The starting design is an antibody Fv that sits across the helices and strands of PurS, a subunit of phosphoribosylformylglycinamidine synthase from an unclassified Synechococcus. Every structure and binding outcome here is a computed prediction, with no assay behind it.

Target: MPRFHARVLVSLRPSVLDPAGEATRAASSRLGVEGVNRLRIGKAVELEIEAADADTARSRVELLSDRLLANPVIENWEMELSEIPANGTGQSA

Starting design: VH: EVQLQQSGPELVKPGASVKMSCKASGYIFGSYSLHWVKQKPGQGLEWIGYIDPLSGKIKYNEKFKGKATLTSDKSSSTAYMELSSLASEDSAVYYCARFRKARGFLYWGQGTLVTVSA VL: NIMMTQSPSSLAVSAGEKVTMSCKSSQSLYSSDWKSDALAWYQQKPGQSPKLLIYWGSERYSGVPDRFTGSGSGTDFTLTISSVQAEDLAVYYCHQSLDGWTFGGGTKLEIK

Predicted complex (target, then binder):
Amino acid sequence: MPRFHARVLVSLRPSVLDPAGEATRAASSRLGVEGVNRLRIGKAVELEIEAADADTARSRVELLSDRLLANPVIENWEMELSEIPANGTGQSA
Amino acid sequence: EVQLQQSGPELVKPGASVKMSCKASGYIFGSYSLHWVKQKPGQGLEWIGYIDPLSGKIKYNEKFKGKATLTSDKSSSTAYMELSSLASEDSAVYYCARFRKARGFLYWGQGTLVTVSA
Amino acid sequence: NIMMTQSPSSLAVSAGEKVTMSCKSSQSLYSSDWKSDALAWYQQKPGQSPKLLIYWGSERYSGVPDRFTGSGSGTDFTLTISSVQAEDLAVYYCHQSLDGWTFGGGTKLEIK
Repeated sequence: MPRFHARVLVSLRPSVLDPAGEATRAASSRLGVEGVNRLRIGKAVELEIEAADADTARSRVELLSDRLLANPVIENWEMELSEIPANGTGQSA
Repeated sequence: EVQLQQSGPELVKPGASVKMSCKASGYIFGSYSLHWVKQKPGQGLEWIGYIDPLSGKIKYNEKFKGKATLTSDKSSSTAYMELSSLASEDSAVYYCARFRKARGFLYWGQGTLVTVSA
Repeated sequence: NIMMTQSPSSLAVSAGEKVTMSCKSSQSLYSSDWKSDALAWYQQKPGQSPKLLIYWGSERYSGVPDRFTGSGSGTDFTLTISSVQAEDLAVYYCHQSLDGWTFGGGTKLEIK
């Protein structure tokens, strides 16, 4: 069965306050890093999934993202998907 | 921010072909399929097909098989649609749109107007 | 092939009135994986690209005014605009994505 790697990037909606992001922005200024006008913190979730095809993999990762990985009230998510190459083992031809 | 930028309007003669583009930005191009939708002036939306840039899979509405040819170029993050043997019924606005099972067609291009004029 | 039928094809109402439009599918749109109906509503104003209003039968997309309500299930769906505004002048399309991708024929809303 084909294998896929997914990376789901979860971030707060722009209108939602991010106190950790603002605290980090303020700390960056004290470190001497100038010009950081806005800083937002999110998460990246890496996963591997077996599915019959890419369409199935997408649907399942989207379901997982929308129902478990993100809180849809306050967060957005975006998915990156790639196919993990099969090893050259098994029944060719 | 996800954006789909389509090529400009086309004025073409009957029997010719036209190839239009849809350039994606703000996401990894292969992560989602891109769909194409036709709209004749004053008429409804009609699904043409999609291309999956990751797998290379293409699916057409039966009505558009032989009329539309979908391709993509991952290096430029661009999807293409070619319409062949143009006739007056092919005069329409053509949209590209990104589909997500979770949210449907949230992102649309601005449309490409094709006018077939004798 | 899932067929989508919208009615009426057009209607005209005064601002402030309630509008109801229908979308019917030839088979159930329920997805067991998503535990909801794969039905969306789009608004298309003159000269613009379509915009998502409602997804998964009844979920209002972010920024869509509360006056827009999606309801129904299975094969029968309704879009309701509780108090129509002048800016609601548009064609409204339903769309199914359970098996394939099919738009309804549209309902044109005019404001008197």

Numbering runs sequentially along each chain. CDR-H1 lies along the target's strand at E78 to L81, while CDR-H2 meets the target's helix at D55 and R58. CDR-H3 reaches target E62, D66 and W77, and VL W34 rests farther along the same helix. This design is the first baseline against which mutants are compared.

Q: What happens with VH S33Y, VH A102R and VL W34V together?

A: Computed binding goes down sharply. The mutant has no reliable pose, so its contacts cannot be read. Small VH S33 and A102 sit near the target and may lack room to grow, while valine offers much less surface than VL W34 lays against target E62, L63 and D66.

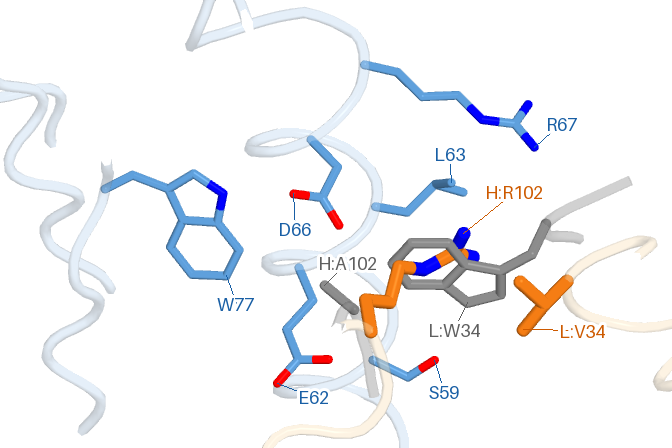
VH A102R and VL W34V near target E62, L63, D66 and W77, with old side chains gray, new ones orange and target residues blue. These views use one predicted model apiece and draw its polar contacts as dashes; some don't hold up in repeat predictions, and the text doesn't count them.

Q: How does VH S31Y fare?

A: It is computed to be unfavorable, and its pose is uncertain too. The serine hydrogen-bonds to the backbone of target M79 and L81, a close approach that a bulky tyrosine probably cannot copy.

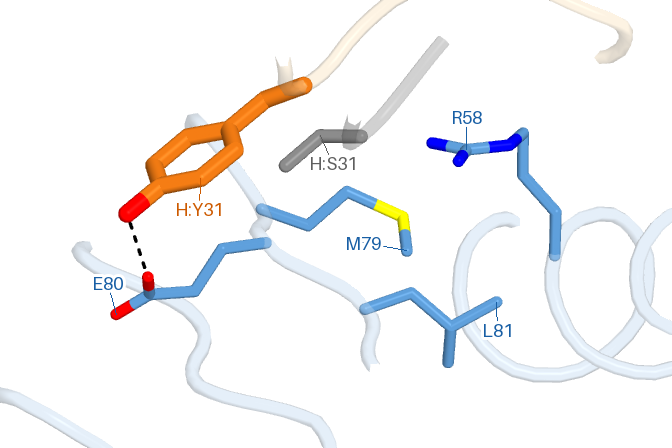
VH S31Y with target R58, M79, E80 and L81.

Q: What about VH G30F with VH A102S?

A: Computed binding goes down. VH F30 keeps glycine's backbone hydrogen bond to target R58, but its ring finds no partner. VH S102 retains alanine's contacts and adds a hydrogen bond to target E62. The contacts do not explain the decline.

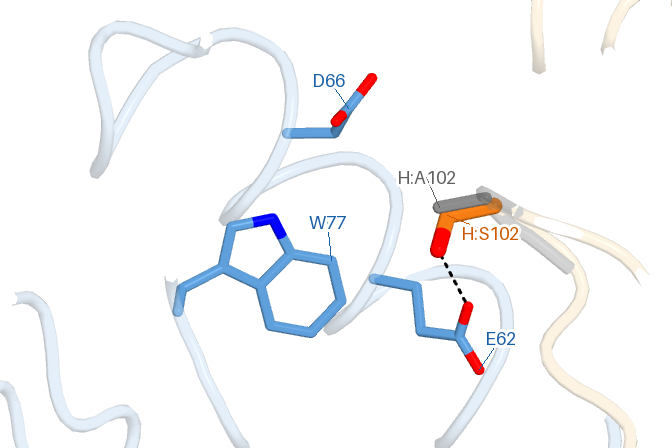
VH A102S with target E62, D66 and W77.

Q: What does VH K101Y do?

A: Computed binding goes up. The lysine offers only a backbone hydrogen bond to target E62. Tyrosine keeps it and lies against target R58, S59 and E62, suggesting that a flat ring suits this helix face. Elsewhere, VL D33 gains a salt bridge to target R60, and VL W34 a hydrogen bond to target S59. This mutant becomes the baseline.

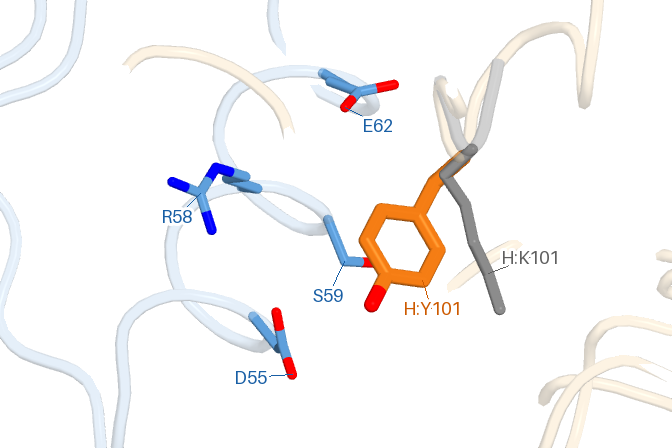
VH K101Y with target D55, R58, S59 and E62.

Q: How do VH S33T and VH R100S work out?

A: The pair is computed to be favorable and is carried forward. VH T33, like the serine, only grazes target D55 and R58. VH S100 gives up arginine's packing against target E62 and W77 and its hydrogen bond to the W77 backbone. The bond from VH S31 to target M79 and the bridge from VL D33 to target R60 also disappear, so the contacts leave the gain unexplained.

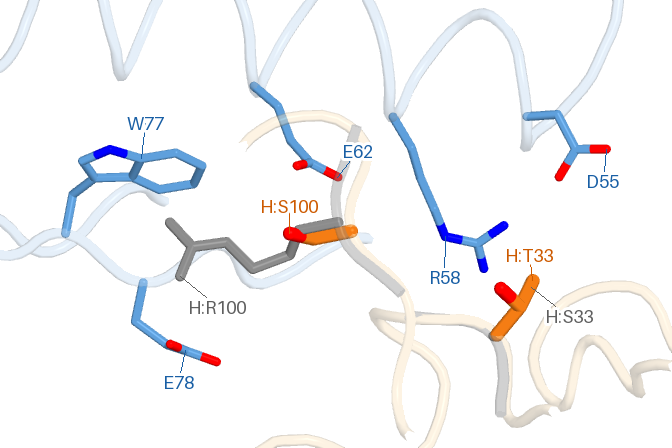
VH R100S and S33T with target D55, R58, E62, W77 and E78.

Q: What comes of combining VH Y32I, K57N and Y101T?

A: There is a large drop in computed binding. VH I32 loses tyrosine's hold on target E78 and M79, and neutral VH N57 loses the salt bridge to target D55. VH T101 keeps the backbone bond to target E62 but nestles only against S59. Any of these losses could contribute.

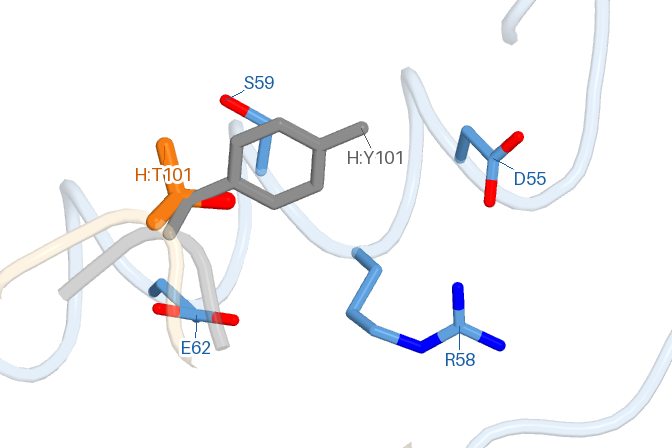
VH Y101T with target D55, R58, S59 and E62.

Q: And VH Y32M on its own?

A: This is computed to be strongly unfavorable. Methionine still makes contact, with target E62, W77 and M79, but it leaves E78 and cannot supply tyrosine's hydrogen bond to the M79 backbone. Hydrophobic bulk alone appears insufficient here.

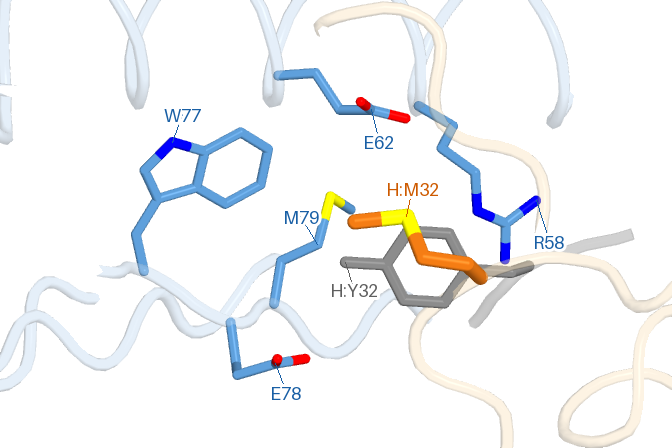
VH Y32M with target R58, E62, W77, E78 and M79.

Q: What is the effect of VH Y32T plus VH R98H?

A: Computed binding goes down steeply. VH T32 merely brushes target R58, and the shorter, mostly neutral VH H98 loses arginine's salt bridge to target E78. VH S31 also lets go of target E80 and L81, suggesting that the grip on the strand loosens as a whole.

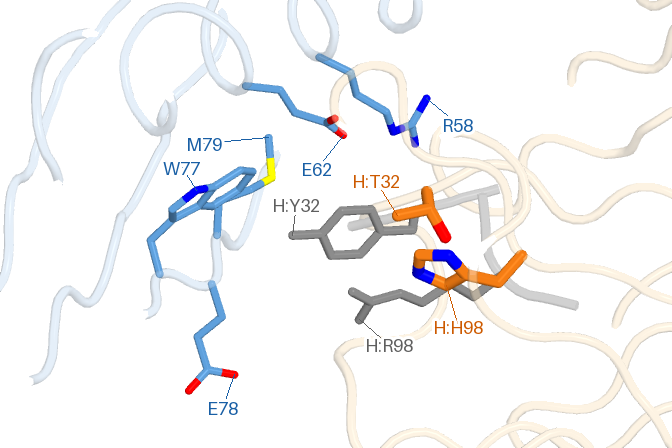
VH Y32T and R98H with target R58, E62, W77, E78 and M79.

Q: Where do VH I28V, VL S31N and VL D33E lead?

A: Computed binding goes up, and all three join the baseline. VH V28 preserves the contact with target E80, while VL position 31 has no lasting target contact either way. VL E33 forms a salt bridge to target R60, which the shorter aspartate has not sustained. The extra reach plausibly helps, though this mutant does not isolate it.

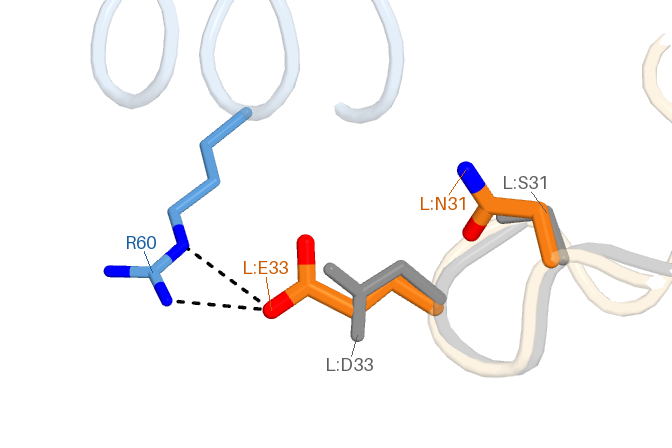
VL D33E and S31N with target R60.

Q: How does the design respond to VH Y27H and VH R98K?

A: The combination is computed to be highly unfavorable. VH H27 loses tyrosine's glancing contact with target E78. VH K98 stays positive yet loses the salt bridge to E78, perhaps because it lacks arginine's reach and forked tip. VH S31 and Y32 also shed contacts with the strand.

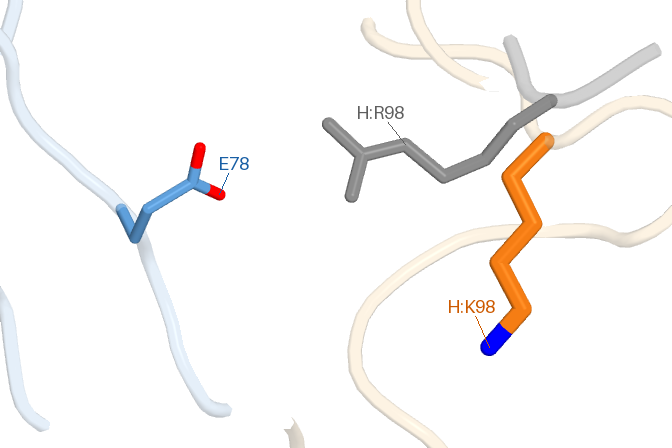
VH R98K with target E78.

Q: What follows from VH K57I and VH R103I?

A: Computed binding goes down by a wide margin. Isoleucine cannot pair with an acid, and the salt bridges from VH K57 to target D55 and from VH R103 to target D66 both vanish. The bridge from VL E33 to target R60 goes too.

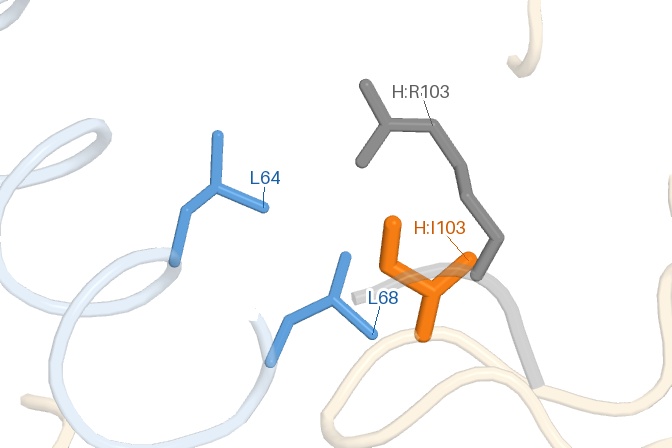
VH R103I with target L64 and L68, the old binder overlaid on the new pose.

Q: What does VH Y27I do alone?

A: It is computed to be very unfavorable. Both residues only skim target E78, but other contacts go: VH S31 with target E80, VH Y32 with target E78, and VH Y101 with target D55. The tyrosine may therefore support the shape of CDR-H1, which would also fit the mutant carrying histidine here.

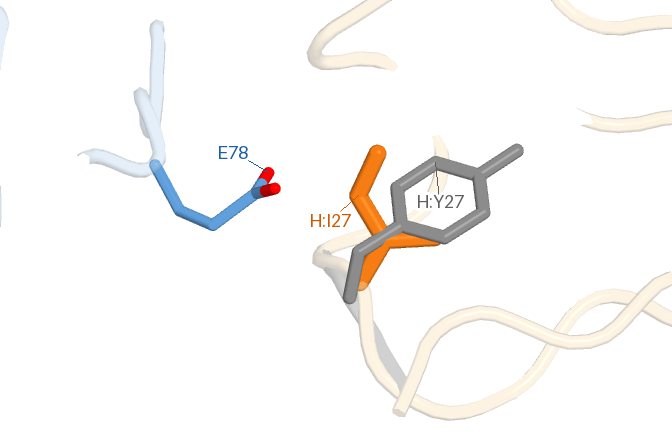
VH Y27I with target E78.

Q: How about VL W34F?

A: Computed binding goes down. Phenylalanine keeps the contact with target L63 and the backbone bond to target R67. However, it is smaller and lacks the indole NH, which probably explains the lost packing against target E62 and the lost hydrogen bond to target S59. VL E33 also parts from target R60.

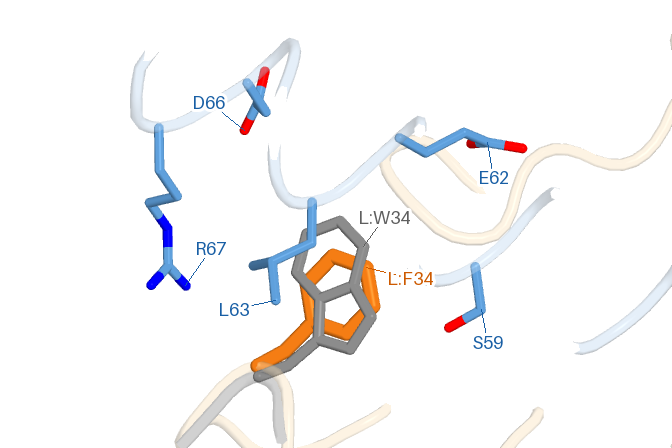
VL W34F with target S59, E62, L63, D66 and R67.

Q: What results from VH L54V with VH Y101W?

A: These replacements are computed to be unfavorable. The shorter VH V54 largely loses leucine's fit against target L81 and S82. VH W101 keeps most of tyrosine's contacts and hydrogen-bonds to the target's D55 backbone. Valine looks the likelier cause, but neither replacement is tested alone.

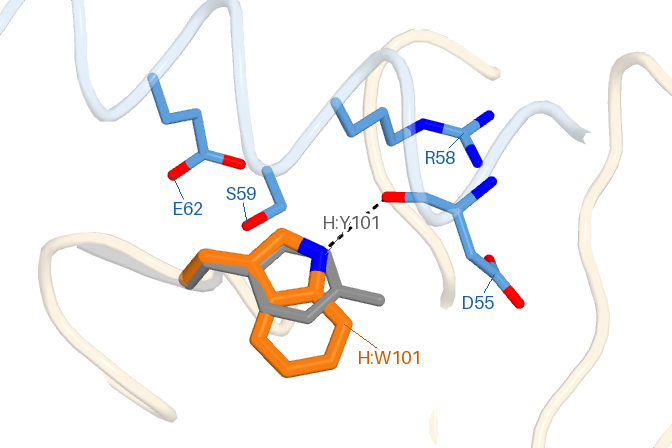
VH Y101W with target D55, R58, S59 and E62.

Q: What happens with VH R103S and VL E33Q?

A: Computed binding goes down markedly. VH S103 loses the salt bridge to target D66. Neutral VL Q33 trades the bridge to target R60 for a hydrogen bond to S59 and contact with L63, which apparently cannot make up for the missing charge pairs.

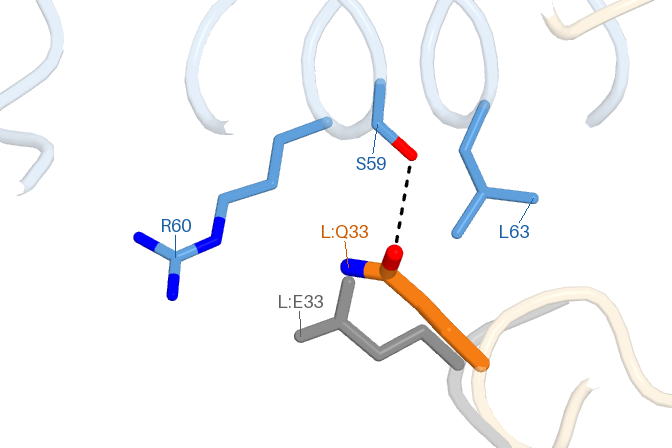
VL E33Q with target S59, R60 and L63.

The best design overall carries VH I28V, S33T, R100S and K101Y, plus VL S31N and D33E. Its computed binding is far above that of the start, and its interface is confidently predicted.

Final design: VH: EVQLQQSGPELVKPGASVKMSCKASGYVFGSYTLHWVKQKPGQGLEWIGYIDPLSGKIKYNEKFKGKATLTSDKSSSTAYMELSSLASEDSAVYYCARFSYARGFLYWGQGTLVTVSA VL: NIMMTQSPSSLAVSAGEKVTMSCKSSQSLYNSEWKSDALAWYQQKPGQSPKLLIYWGSERYSGVPDRFTGSGSGTDFTLTISSVQAEDLAVYYCHQSLDGWTFGGGTKLEIK

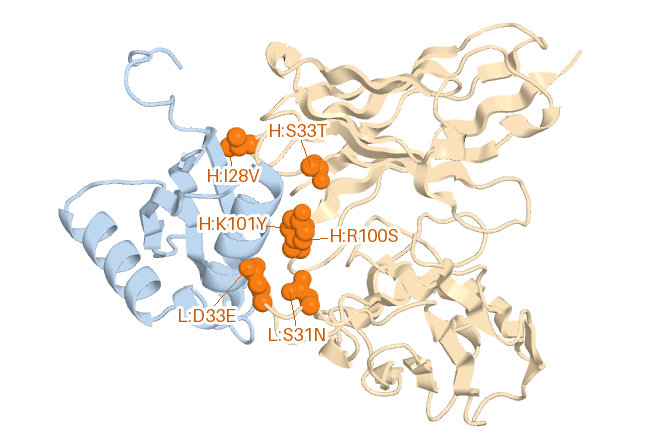
The final complex, with the target pale blue, the binder pale orange and side chains changed from the start as orange spheres.

Along this target's strand, the predictions favor a small hydroxyl side chain at VH 31 and tyrosine at VH 32, both bonding to target backbone, with VH Y27 apparently supporting the loop. Against the helix they favor tyrosine at VH 101 and tryptophan at VL 34.

The favored design also matches charges: VH K57, R98 and R103 meet target D55, E78 and D66, while VH D52 and VL E33 meet target R58 and R60. VH L54 covers target L81, and VH 102 remains alanine. Support for these choices is less direct, since none is changed alone and VH D52 is never varied.

The predictions argue against bulk at VH 31, shrinking or removing those aromatic rings, and neutralizing the charge pairs. Here, an extra hydrogen bond or a chemically similar replacement is no guarantee of better computed binding.